Nanobody variants against an AAA domain-containing protein from Actinomycetes

Target sequence: MARRVAMVNNKGGVGKSGTTVRLAEGLAKAGKRVFVVDMDPQGNSSQMFGWHYDPAKKQPTISQAIKANTDSDALGSAREVFQPIAWTCDYAERISIAPARLPLENRMSEAGIAGAWRRLEKALDGVDDAVDYTLIDCPPSLFHLTQLGLAAAHDAVIVTEADFYSIEGAKRVRDFIEHKAPKDLANPGLSIRGVIINRYKDTVRQNEQRDSIRRIFGPLVWDPTVKFIEQLATSNNNGISLDESKGDRLPEIRATYELLTQTFLKEIPHP

Starting nanobody, numbered sequentially along the chain: QVQLVESGGGLVQPGRSLRLSCAASGYSRKIVIMAWYRQAPGKQRELVASILDSGRIYYADSVKGRFTISRDNGKNTVYLQMNSLKPEDTAVYYCNVNPTNYWGQGTQVTVSS

Modelled complex:
Amino acid sequence: MARRVAMVNNKGGVGKSGTTVRLAEGLAKAGKRVFVVDMDPQGNSSQMFGWHYDPAKKQPTISQAIKANTDSDALGSAREVFQPIAWTCDYAERISIAPARLPLENRMSEAGIAGAWRRLEKALDGVDDAVDYTLIDCPPSLFHLTQLGLAAAHDAVIVTEADFYSIEGAKRVRDFIEHKAPKDLANPGLSIRGVIINRYKDTVRQNEQRDSIRRIFGPLVWDPTVKFIEQLATSNNNGISLDESKGDRLPEIRATYELLTQTFLKEIPHP
Amino acid sequence: QVQLVESGGGLVQPGRSLRLSCAASGYSRKIVIMAWYRQAPGKQRELVASILDSGRIYYADSVKGRFTISRDNGKNTVYLQMNSLKPEDTAVYYCNVNPTNYWGQGTQVTVSS
């Protein structure tokens, strides 16, 4: 039975999709089998795994699996959506992607319909039993698509930057998970297991904001802080693994995510 | 109904130690974070220490090296060992649990000669 983890924040541009992808990579390098569900209509994590929509193949995406549950329970409808990733490193075979495209936006019309927030959970039913972790890359909002991810998840990890608006977004996510998800999503078991500080620049102002995050979230804050490094952004844009990437900062980036992966495994264990 | 029962407060001389405990009962959710806060007269309540069910810990700078937080997950009990107490540590100490943000009634700690 996979442990399902929602990757969240209520502010765009904090690098959440890239963090999701690099954690999936770290877990796969550690020998774990990982599913990734892209719940953002922009498809950023799908693209970072090298996935491209081919209309001739009529590939299903996560939107179809969710839609299948609108009139009746189509439990496990996501089974045929998971696909291999395009990376060429040896651990790539341990990662599968349920990709997203722009039509995923059409699921937002289901907001407010009784039980609609459970349709991703139903789509995943029995599908991820044989993997260790399912990472759900939520869009940068607390609207319906994120609520689908939170309702399906056992745990949440918040991704933030060391700036005022990102911190306020992270606090709103925590408030929602702690005060609304138990009743509104019927998911009282959902807990926040980590806060990752991303795109960090070693300035006085950002050091002060990082200290503030540590006071606000306490022991939930993971180490190390992920620095802003242009070569990481290049690897993300190229849709390749860190092992396929080139640059003199790549060893530092790999070491950062190895340590974050070790924290992930400790805080979100799977038997 | 959720109850948090604090104990271990009292009056002590500077340099001495106290051990606080707080037992939580009656909750329906898993307690993820157990924490100690304190409030001195005329000041805002401040976080002293907090601990996750996994054992990860946060300490406020003012207490690092002097205070030790621990918990017993089987008993849903959190402890605060307070060593090398100073007059500045005088406050009402509150137990807090999350999620659901429940608070105890508080226990007075007074550090005075």
């Amino acid at each position: 039975m996979a442990r399902r983890v929602a990757m969240v924040n209520n502010k765009g541009g904090v690098g959440k999709s890239g963090t999701t992808v690099r954690l999936a990579e770290g877990l796969a390098k550690a020998g774990k089998r990982v599913f990734v569900v892209d719940m953002d209509p922009q498809g950023n994590s799908s693209q970072m795994f090298g996935w491209h929509y081919d209309p001739a193949k009529k590939q299903p995406t996560i939107s179809q699996a969710i839609k299948a549950n609108t009139d009746s329970d189509a439990l496990g409808s996501a089974r045929e959506v998971f696909q291999p990733i395009a990376w060429t490193c040896d651990y790539a075979e341990r990662i599968s992607i349920a990709p997203a495209r722009l039509p995923l936006e059409n699921r937002m019309s289901e907001a407010g319909i009784a039980g609609a927030w459970r349709r991703l959970e139903k789509a995943l039913d029995g599908v991820d039993d044989a993997v260790d972790y399912t990472l759900i890359d939520c869009p940068p909002s607390l609207f319906h698509l994120t609520q689908l991810g939170l309702a399906a998840a056992h745990d949440a990890v918040i991704v933030t930057e060391a700036d005022f608006y990102s911190i306020e977004g992270a606090k709103r996510v925590r408030d929602f998970i702690e005060h609304k998800a138990p009743k509104d999503l019927a998911n009282p078991g959902l807990s926040i297991r980590g806060v990752i500080i991303n795109r960090y620049k070693d300035t006085v102002r950002q050091n002060e904001q990082r200290d503030s995050i540590r006071r606000i979230f306490g022991p939930l804050v993971w180490d190390p802080t992920v620095k802003f490094i242009e070569q990481l952004a290049t690897s993300n844009n190229n849709g390749i693994s860190l092992d396929e990437s080139k640059g003199d900062r790549l060893p530092e980036i790999r070491a950062t995510y190895e340590l974050l992966t070790q924290t992930f495994l400790k805080e979100i264990p799977h038997p | 109904q959720v109850q948090l029962v604090e104990s271990g407060g009292g009056l002590v001389q500077p340099g001495r130690s106290l051990r606080l405990s707080c037992a939580a009962s009656g909750y329906s959710r898993k307690i993820v974070i157990m924490a100690w806060y304190r409030q001195a007269p005329g000041k805002q309540r401040e976080l002293v220490a907090s601990i996750l069910d996994s054992g990860r810990i946060y300490y406020a700078d003012s207490v690092k090296g002097r205070f030790t937080i621990s918990r017993d997950n089987g008993k849903n009990t959190v402890y605060l060992q307070m060593n090398s107490l100073k007059p500045e540590d005088t406050a009402v100490y509150y137990c807090n649990v999350n999620p659901t943000n429940y608070w105890g009634q508080g226990t007075q700690v007074t550090v005075s000669s």

Every structure and binding outcome here comes from prediction, and nothing has been measured.

1. The first variant combines R29→K, D53→N, I57→N and P99→V. The binder's R29, in CDR1, hydrogen-bonds to the backbone of target E178 and P188. In CDR2, D53 forms a salt bridge with target R193 and I57 grazes target P219, while P99 in CDR3 rests on E178. The modelled interaction gets weaker, so the starting nanobody remains the working design. K29 still finds target backbone and V99 reaches target R174 and I216, but the R193 salt bridge goes, as does binder S54's hydrogen bond to target E267. Those polar losses probably outweigh the gains.

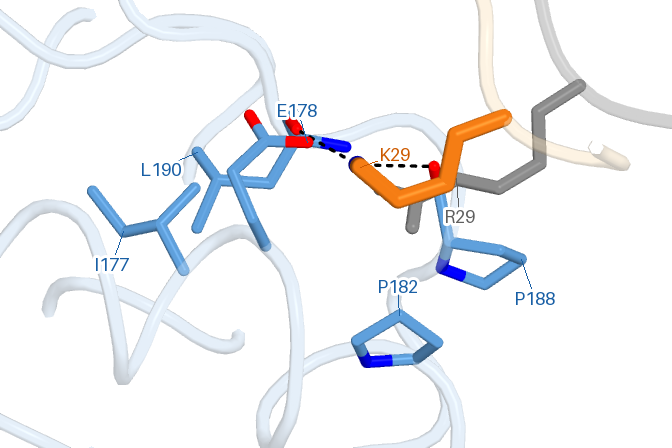
R29→K near target E178, P182, P188 and L190, with the old side chain gray, the new one orange and target residues blue. In every panel, a dashed line is a polar contact in that particular model; the text goes by what most predictions agree on, which may be fewer bonds.

2. Next come V32→Y, I33→F, L52→Y and D53→Q. The binder's V32 skims target S191 to R193, I33 touches target L220, L52 covers P219 and L220, and D53 pairs with R193. This is a far poorer predicted binder, with no reliable placement on the target. Three added aromatic rings may crowd the surface just as the salt bridge is removed.

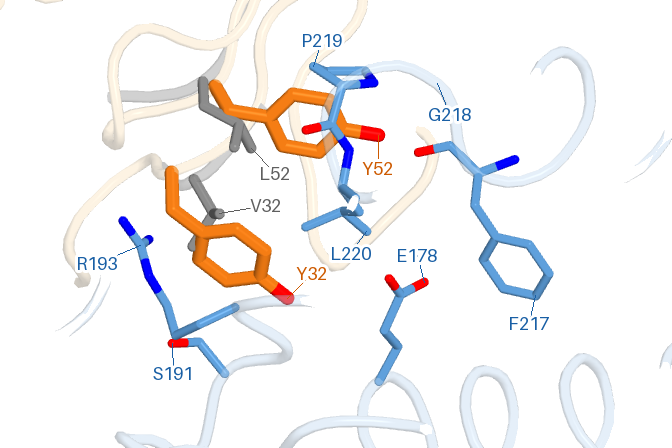
L52→Y and V32→Y, laid onto the earlier pose, near target R193, P219 and L220.

3. R29→F and R56→I replace two binder arginines. R29 bonds to the target backbone, and CDR2's R56 does likewise at P219 and V221 while forming a salt bridge with target E267. The modelled interaction becomes much weaker, and the pose is uncertain. Neither new side chain can donate a hydrogen bond, so the variant likely loses anchors in both CDRs.

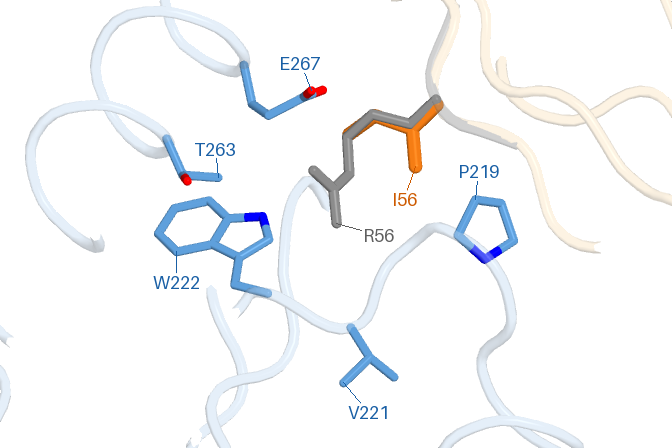
R56→I, laid onto the earlier pose, beside target P219, V221 and E267.

4. This variant carries L52→K, I57→L and N98→H. Binder L52 lies on target P219 and L220, while I57 and CDR3's N98 only brush P219 and E178 respectively. Predicted binding falls sharply, leaving no dependable complex. A charge against that nonpolar pair is a plausible cause, though it is not tested alone.

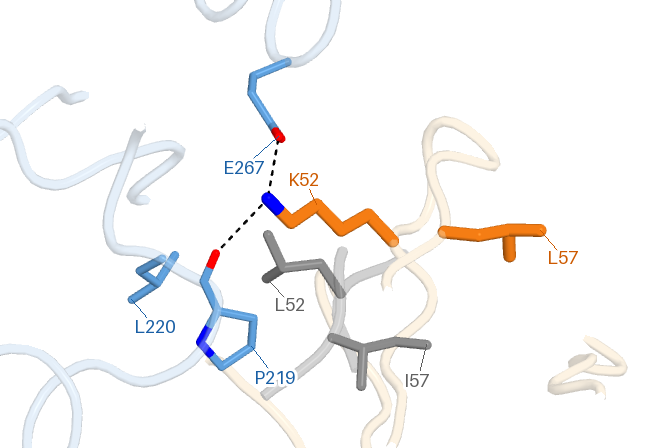
L52→K and I57→L near target P219, L220 and E267.

5. R29→L is paired with Y58→Q. Besides R29's backbone bonds, this affects the binder's CDR2 tyrosine, which spreads across target R214, R215, G218 and P219, where a helix gives way to a loop. The result is a much poorer predicted binder whose position is unresolved. Leucine cannot make arginine's bonds, and glutamine probably cannot replace the ring's broad face.

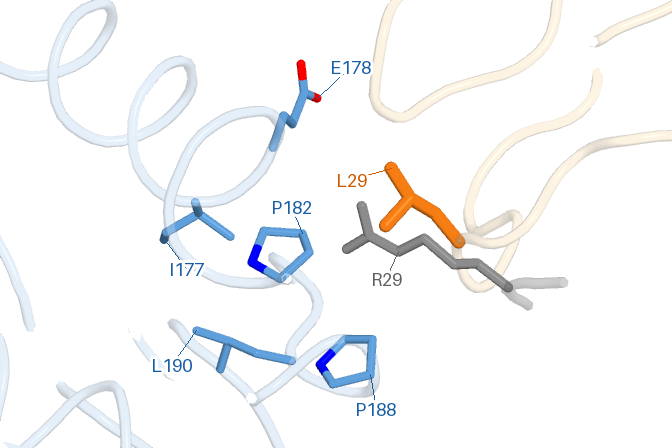
R29→L among target E178, P182, P188 and L190.

6. Here the edits are V32→I, I33→V, S54→E and Y58→F. Binder V32 sits at the edge of target R193, I33 meets L220, S54 hydrogen-bonds to E267, and Y58 covers the helix end. The modelled interaction weakens greatly, with no trustworthy pose. Three edits are conservative, whereas E54 would put an acid beside the target's E267. Repulsion is a reasonable guess, but the subtler edits may matter too.

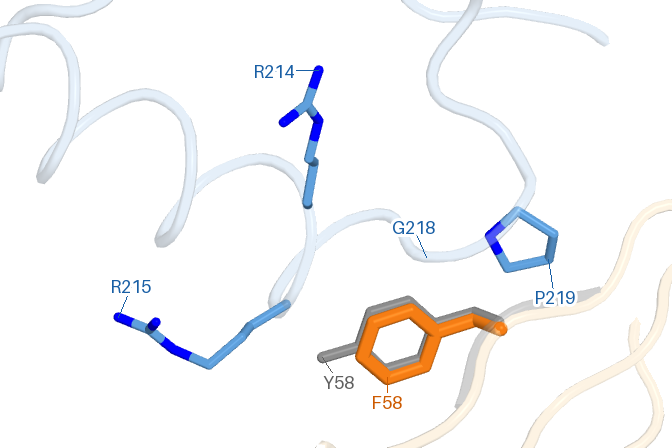
Y58→F, laid onto the earlier pose, against target R214, R215, G218 and P219.

7. R29→S and L52→N put small polar groups in place of the binder's backbone-binding arginine and its leucine over target P219 and L220. The variant is a poorer predicted binder. S29 makes no lasting contact, and N52 keeps P219 and bonds to target E267 but loses L220. Binder R56 adds a salt bridge with target D223, apparently too little to compensate.

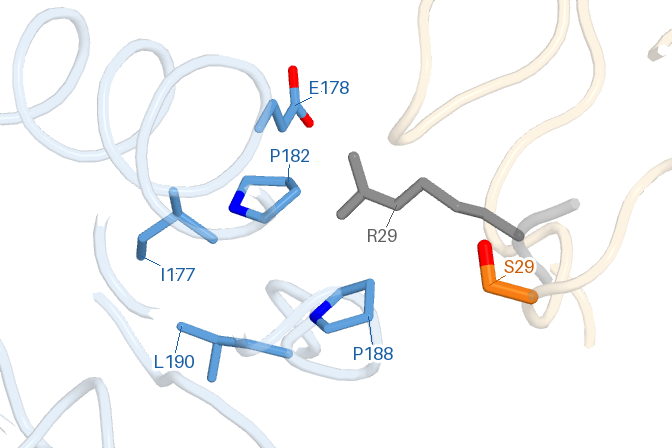
R29→S near target E178, P188 and L190.

8. R29→V, L52→V and Y58→E alter the binder's contacts with target P188, L220 and the helix end at R214, respectively. A far weaker interaction is predicted, and the nanobody has no settled position. Glutamate might seem suited to target R214 and R215, but any attraction seemingly fails to offset losing the ring and shortening two other contact residues.

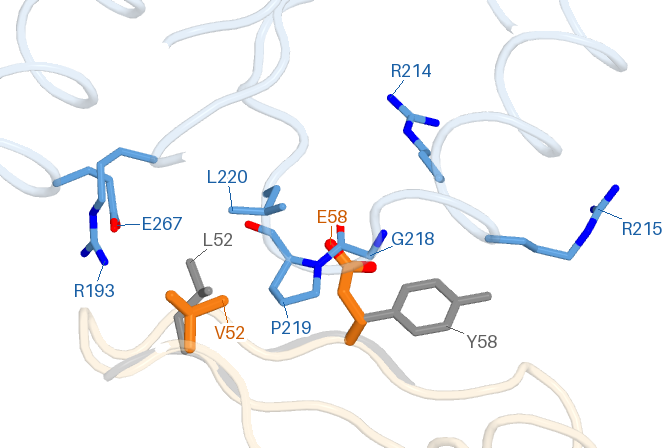
Y58→E and L52→V, laid onto the earlier pose, near target R214, R215, P219 and L220.

9. K30→P and N98→R come together. The binder's K30, in CDR1, holds a positive charge close to target R193, and N98 only grazes target E178. The modelled interaction gets much stronger, and this becomes the working design. P30 makes no consistent contact, while R98 forms a salt bridge with E178 and lies against target R174, despite their like charges. Relieved repulsion at R193, a stiffer CDR1 and the new salt bridge could each contribute.

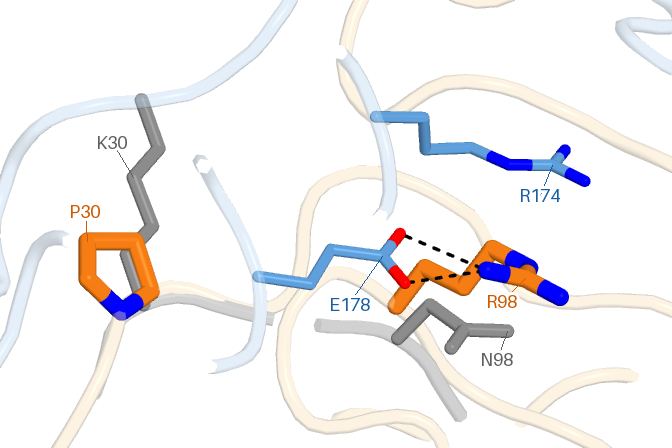
N98→R and K30→P, with target R174 and E178.

10. The next variant has D53→G, I57→R and Y58→R. Binder D53 pairs with target R193, I57 skims P219, and Y58 rests on the helix end. It is a far poorer predicted binder, without a credible pose. It removes an acid and adds two positive charges near an arginine-rich part of the target, which probably repels it.

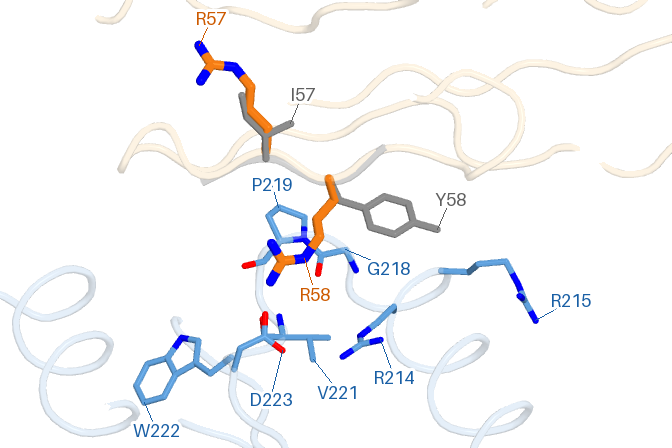
Y58→R and I57→R, laid onto the earlier pose, near target R214, R215 and P219.

11. I33→W, S50→R, L52→M and Y58→P all change binder residues lying against target P219 or L220. Predicted binding drops steeply, and no placement is convincing. Tryptophan and arginine may be too large for these spots, and proline both removes the ring and could distort the binder's strand.

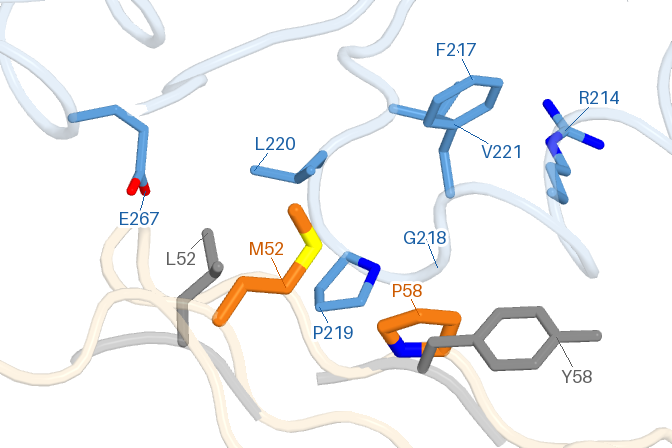
L52→M and Y58→P, laid onto the earlier pose, around target G218, P219 and L220.

12. I33→A accompanies three CDR3 edits, P99→L, T100→S and N101→D. Binder I33 touches target L220, P99 and N101 skim E178, N101 also brushes H179, and T100 has no regular partner. The modelled interaction strengthens, making this the working design. A33 loses contact, but L99 now lies against target F217 and L220, perhaps using room the alanine frees. S100 meets E178, D101 hydrogen-bonds to H179, and binder R29 gains a salt bridge with E178. The added hydrophobic contact likely helps, though no edit is isolated.

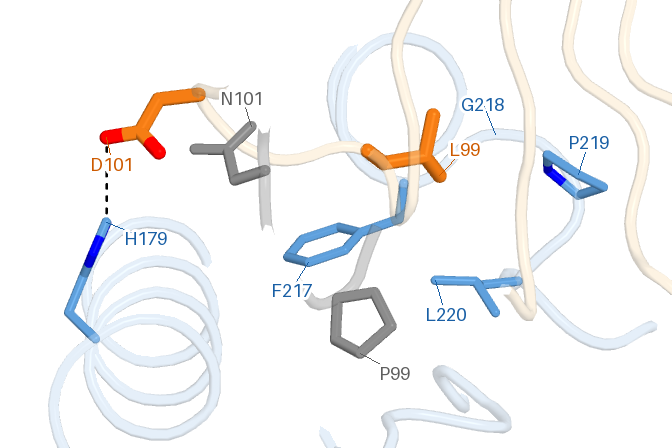
P99→L and N101→D near target H179, F217 and L220, with the old binder laid onto the new pose.

13. V32→I is tried with R98→N. Binder V32 now sits against target R193, while R98 forms a salt bridge with E178 and hydrogen-bonds to S191 and the L190 backbone. The variant is a much poorer predicted binder, and its pose is unreliable. Either the lost bonds or crowding by isoleucine could be responsible.

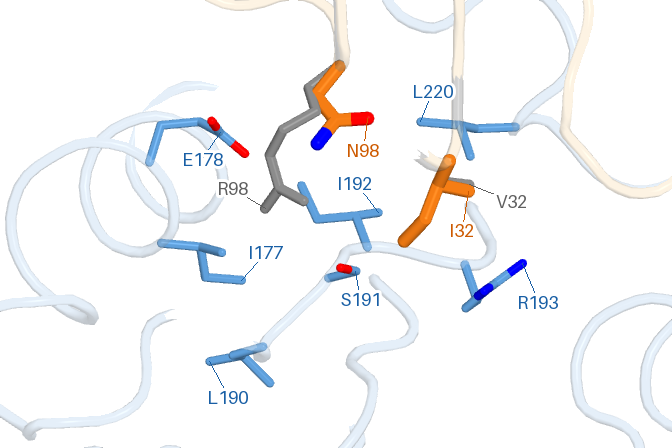
R98→N and V32→I, laid onto the earlier pose, near target E178, L190, S191 and R193.

14. R98→N appears again, with S100→G and D101→H. Binder R98 ties into target E178, L190 and S191, S100 leans on E178, and D101 bonds to H179. This time the modelled interaction gets stronger, and the variant becomes the working design. N98 hydrogen-bonds to E178, as does binder Y27, and R29 regains a bond to the L190 backbone. G100 hardly touches the target, but H101 lies against D175 and H179 and bonds to both. Histidine plausibly suits this acidic helix better than aspartate. Since N98 is tolerated here, suspicion in variant 13 shifts toward V32→I, although these other CDR3 edits may be compensating.

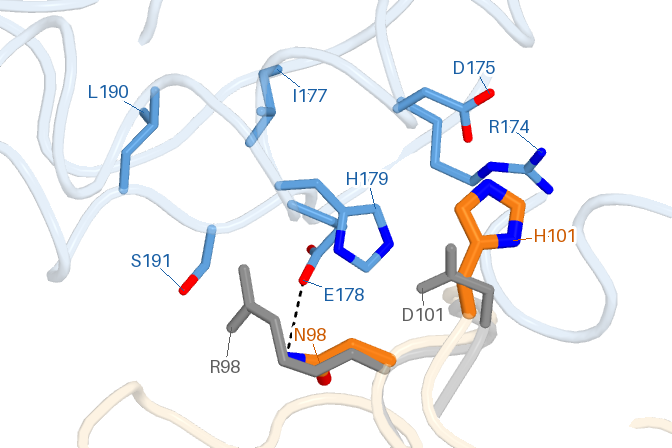
R98→N and D101→H along target D175, E178 and H179.

15. This variant makes L52→I, R56→F, Y58→P and H101→I. The three CDR2 residues hold the target loop around P219, and H101 engages target D175 and H179. The modelled interaction is far weaker. The nanobody adopts a different pose, with CDR2 against target R254, A255 and E258, and I101 near target Y200 and R210. Removing the ring and several hydrogen bonds probably leaves too little to hold the original site.

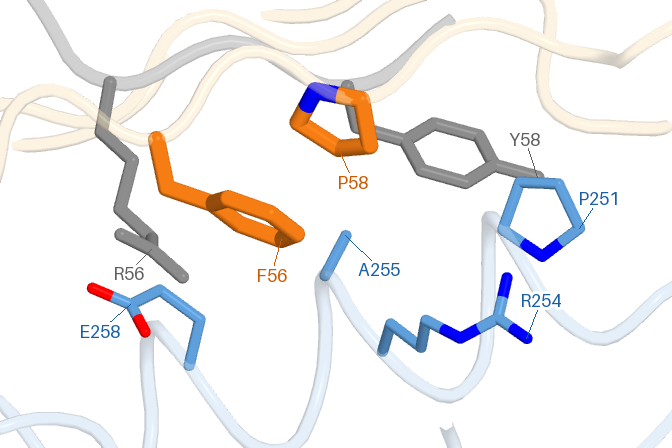
R56→F and Y58→P near target R254, A255 and E258, with the old binder laid onto the new pose.

Variant 14 is the best design overall, a far better predicted binder than the start, with a confidently modelled interface. It differs from the start by K30→P, I33→A, P99→L, T100→G and N101→H.

Final sequence: QVQLVESGGGLVQPGRSLRLSCAASGYSRPIVAMAWYRQAPGKQRELVASILDSGRIYYADSVKGRFTISRDNGKNTVYLQMNSLKPEDTAVYYCNVNLGHYWGQGTQVTVSS

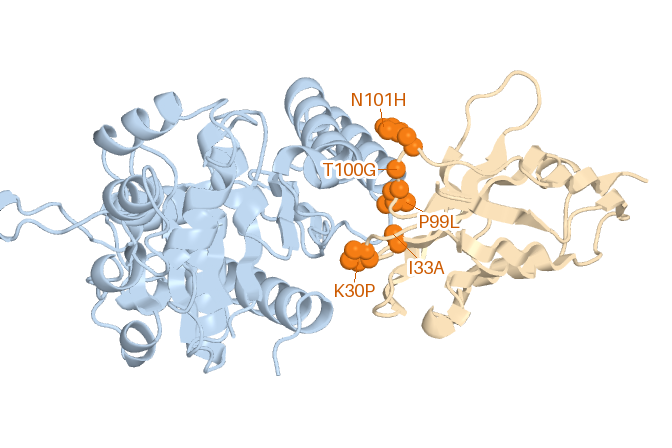
The final complex, with the target pale blue, the binder pale orange and side chains that differ from the start as orange spheres.

The predictions favor a binder that holds both the target's loop around P219 and its helix around E178. At the loop, they favor retaining binder L52 over P219 and L220, Y58 across the helix end, and R56 bonded to exposed backbone, with small S50 against P219 and S54 bonded to E267. A leucine at 99, alongside alanine at 33, adds hydrophobic contact with target F217 and L220.

The target's helix suits hydrogen-bond donors: binder Y27 and N98 at E178, and H101 at D175 and H179. The long R29 pairs with E178 while reaching the backbone of P188 and L190. Near target R193, the favored arrangement is an acid at 53, valine at 32 and an uncharged residue at 30.

The predictions argue against positive charge near the target's R193, R214 and R215, an acid facing E267, bulky residues at binder positions 32, 33 and 50, and trading R29 or R56 for nonpolar side chains. Every variant changes several residues, so these preferences are inferences from combinations.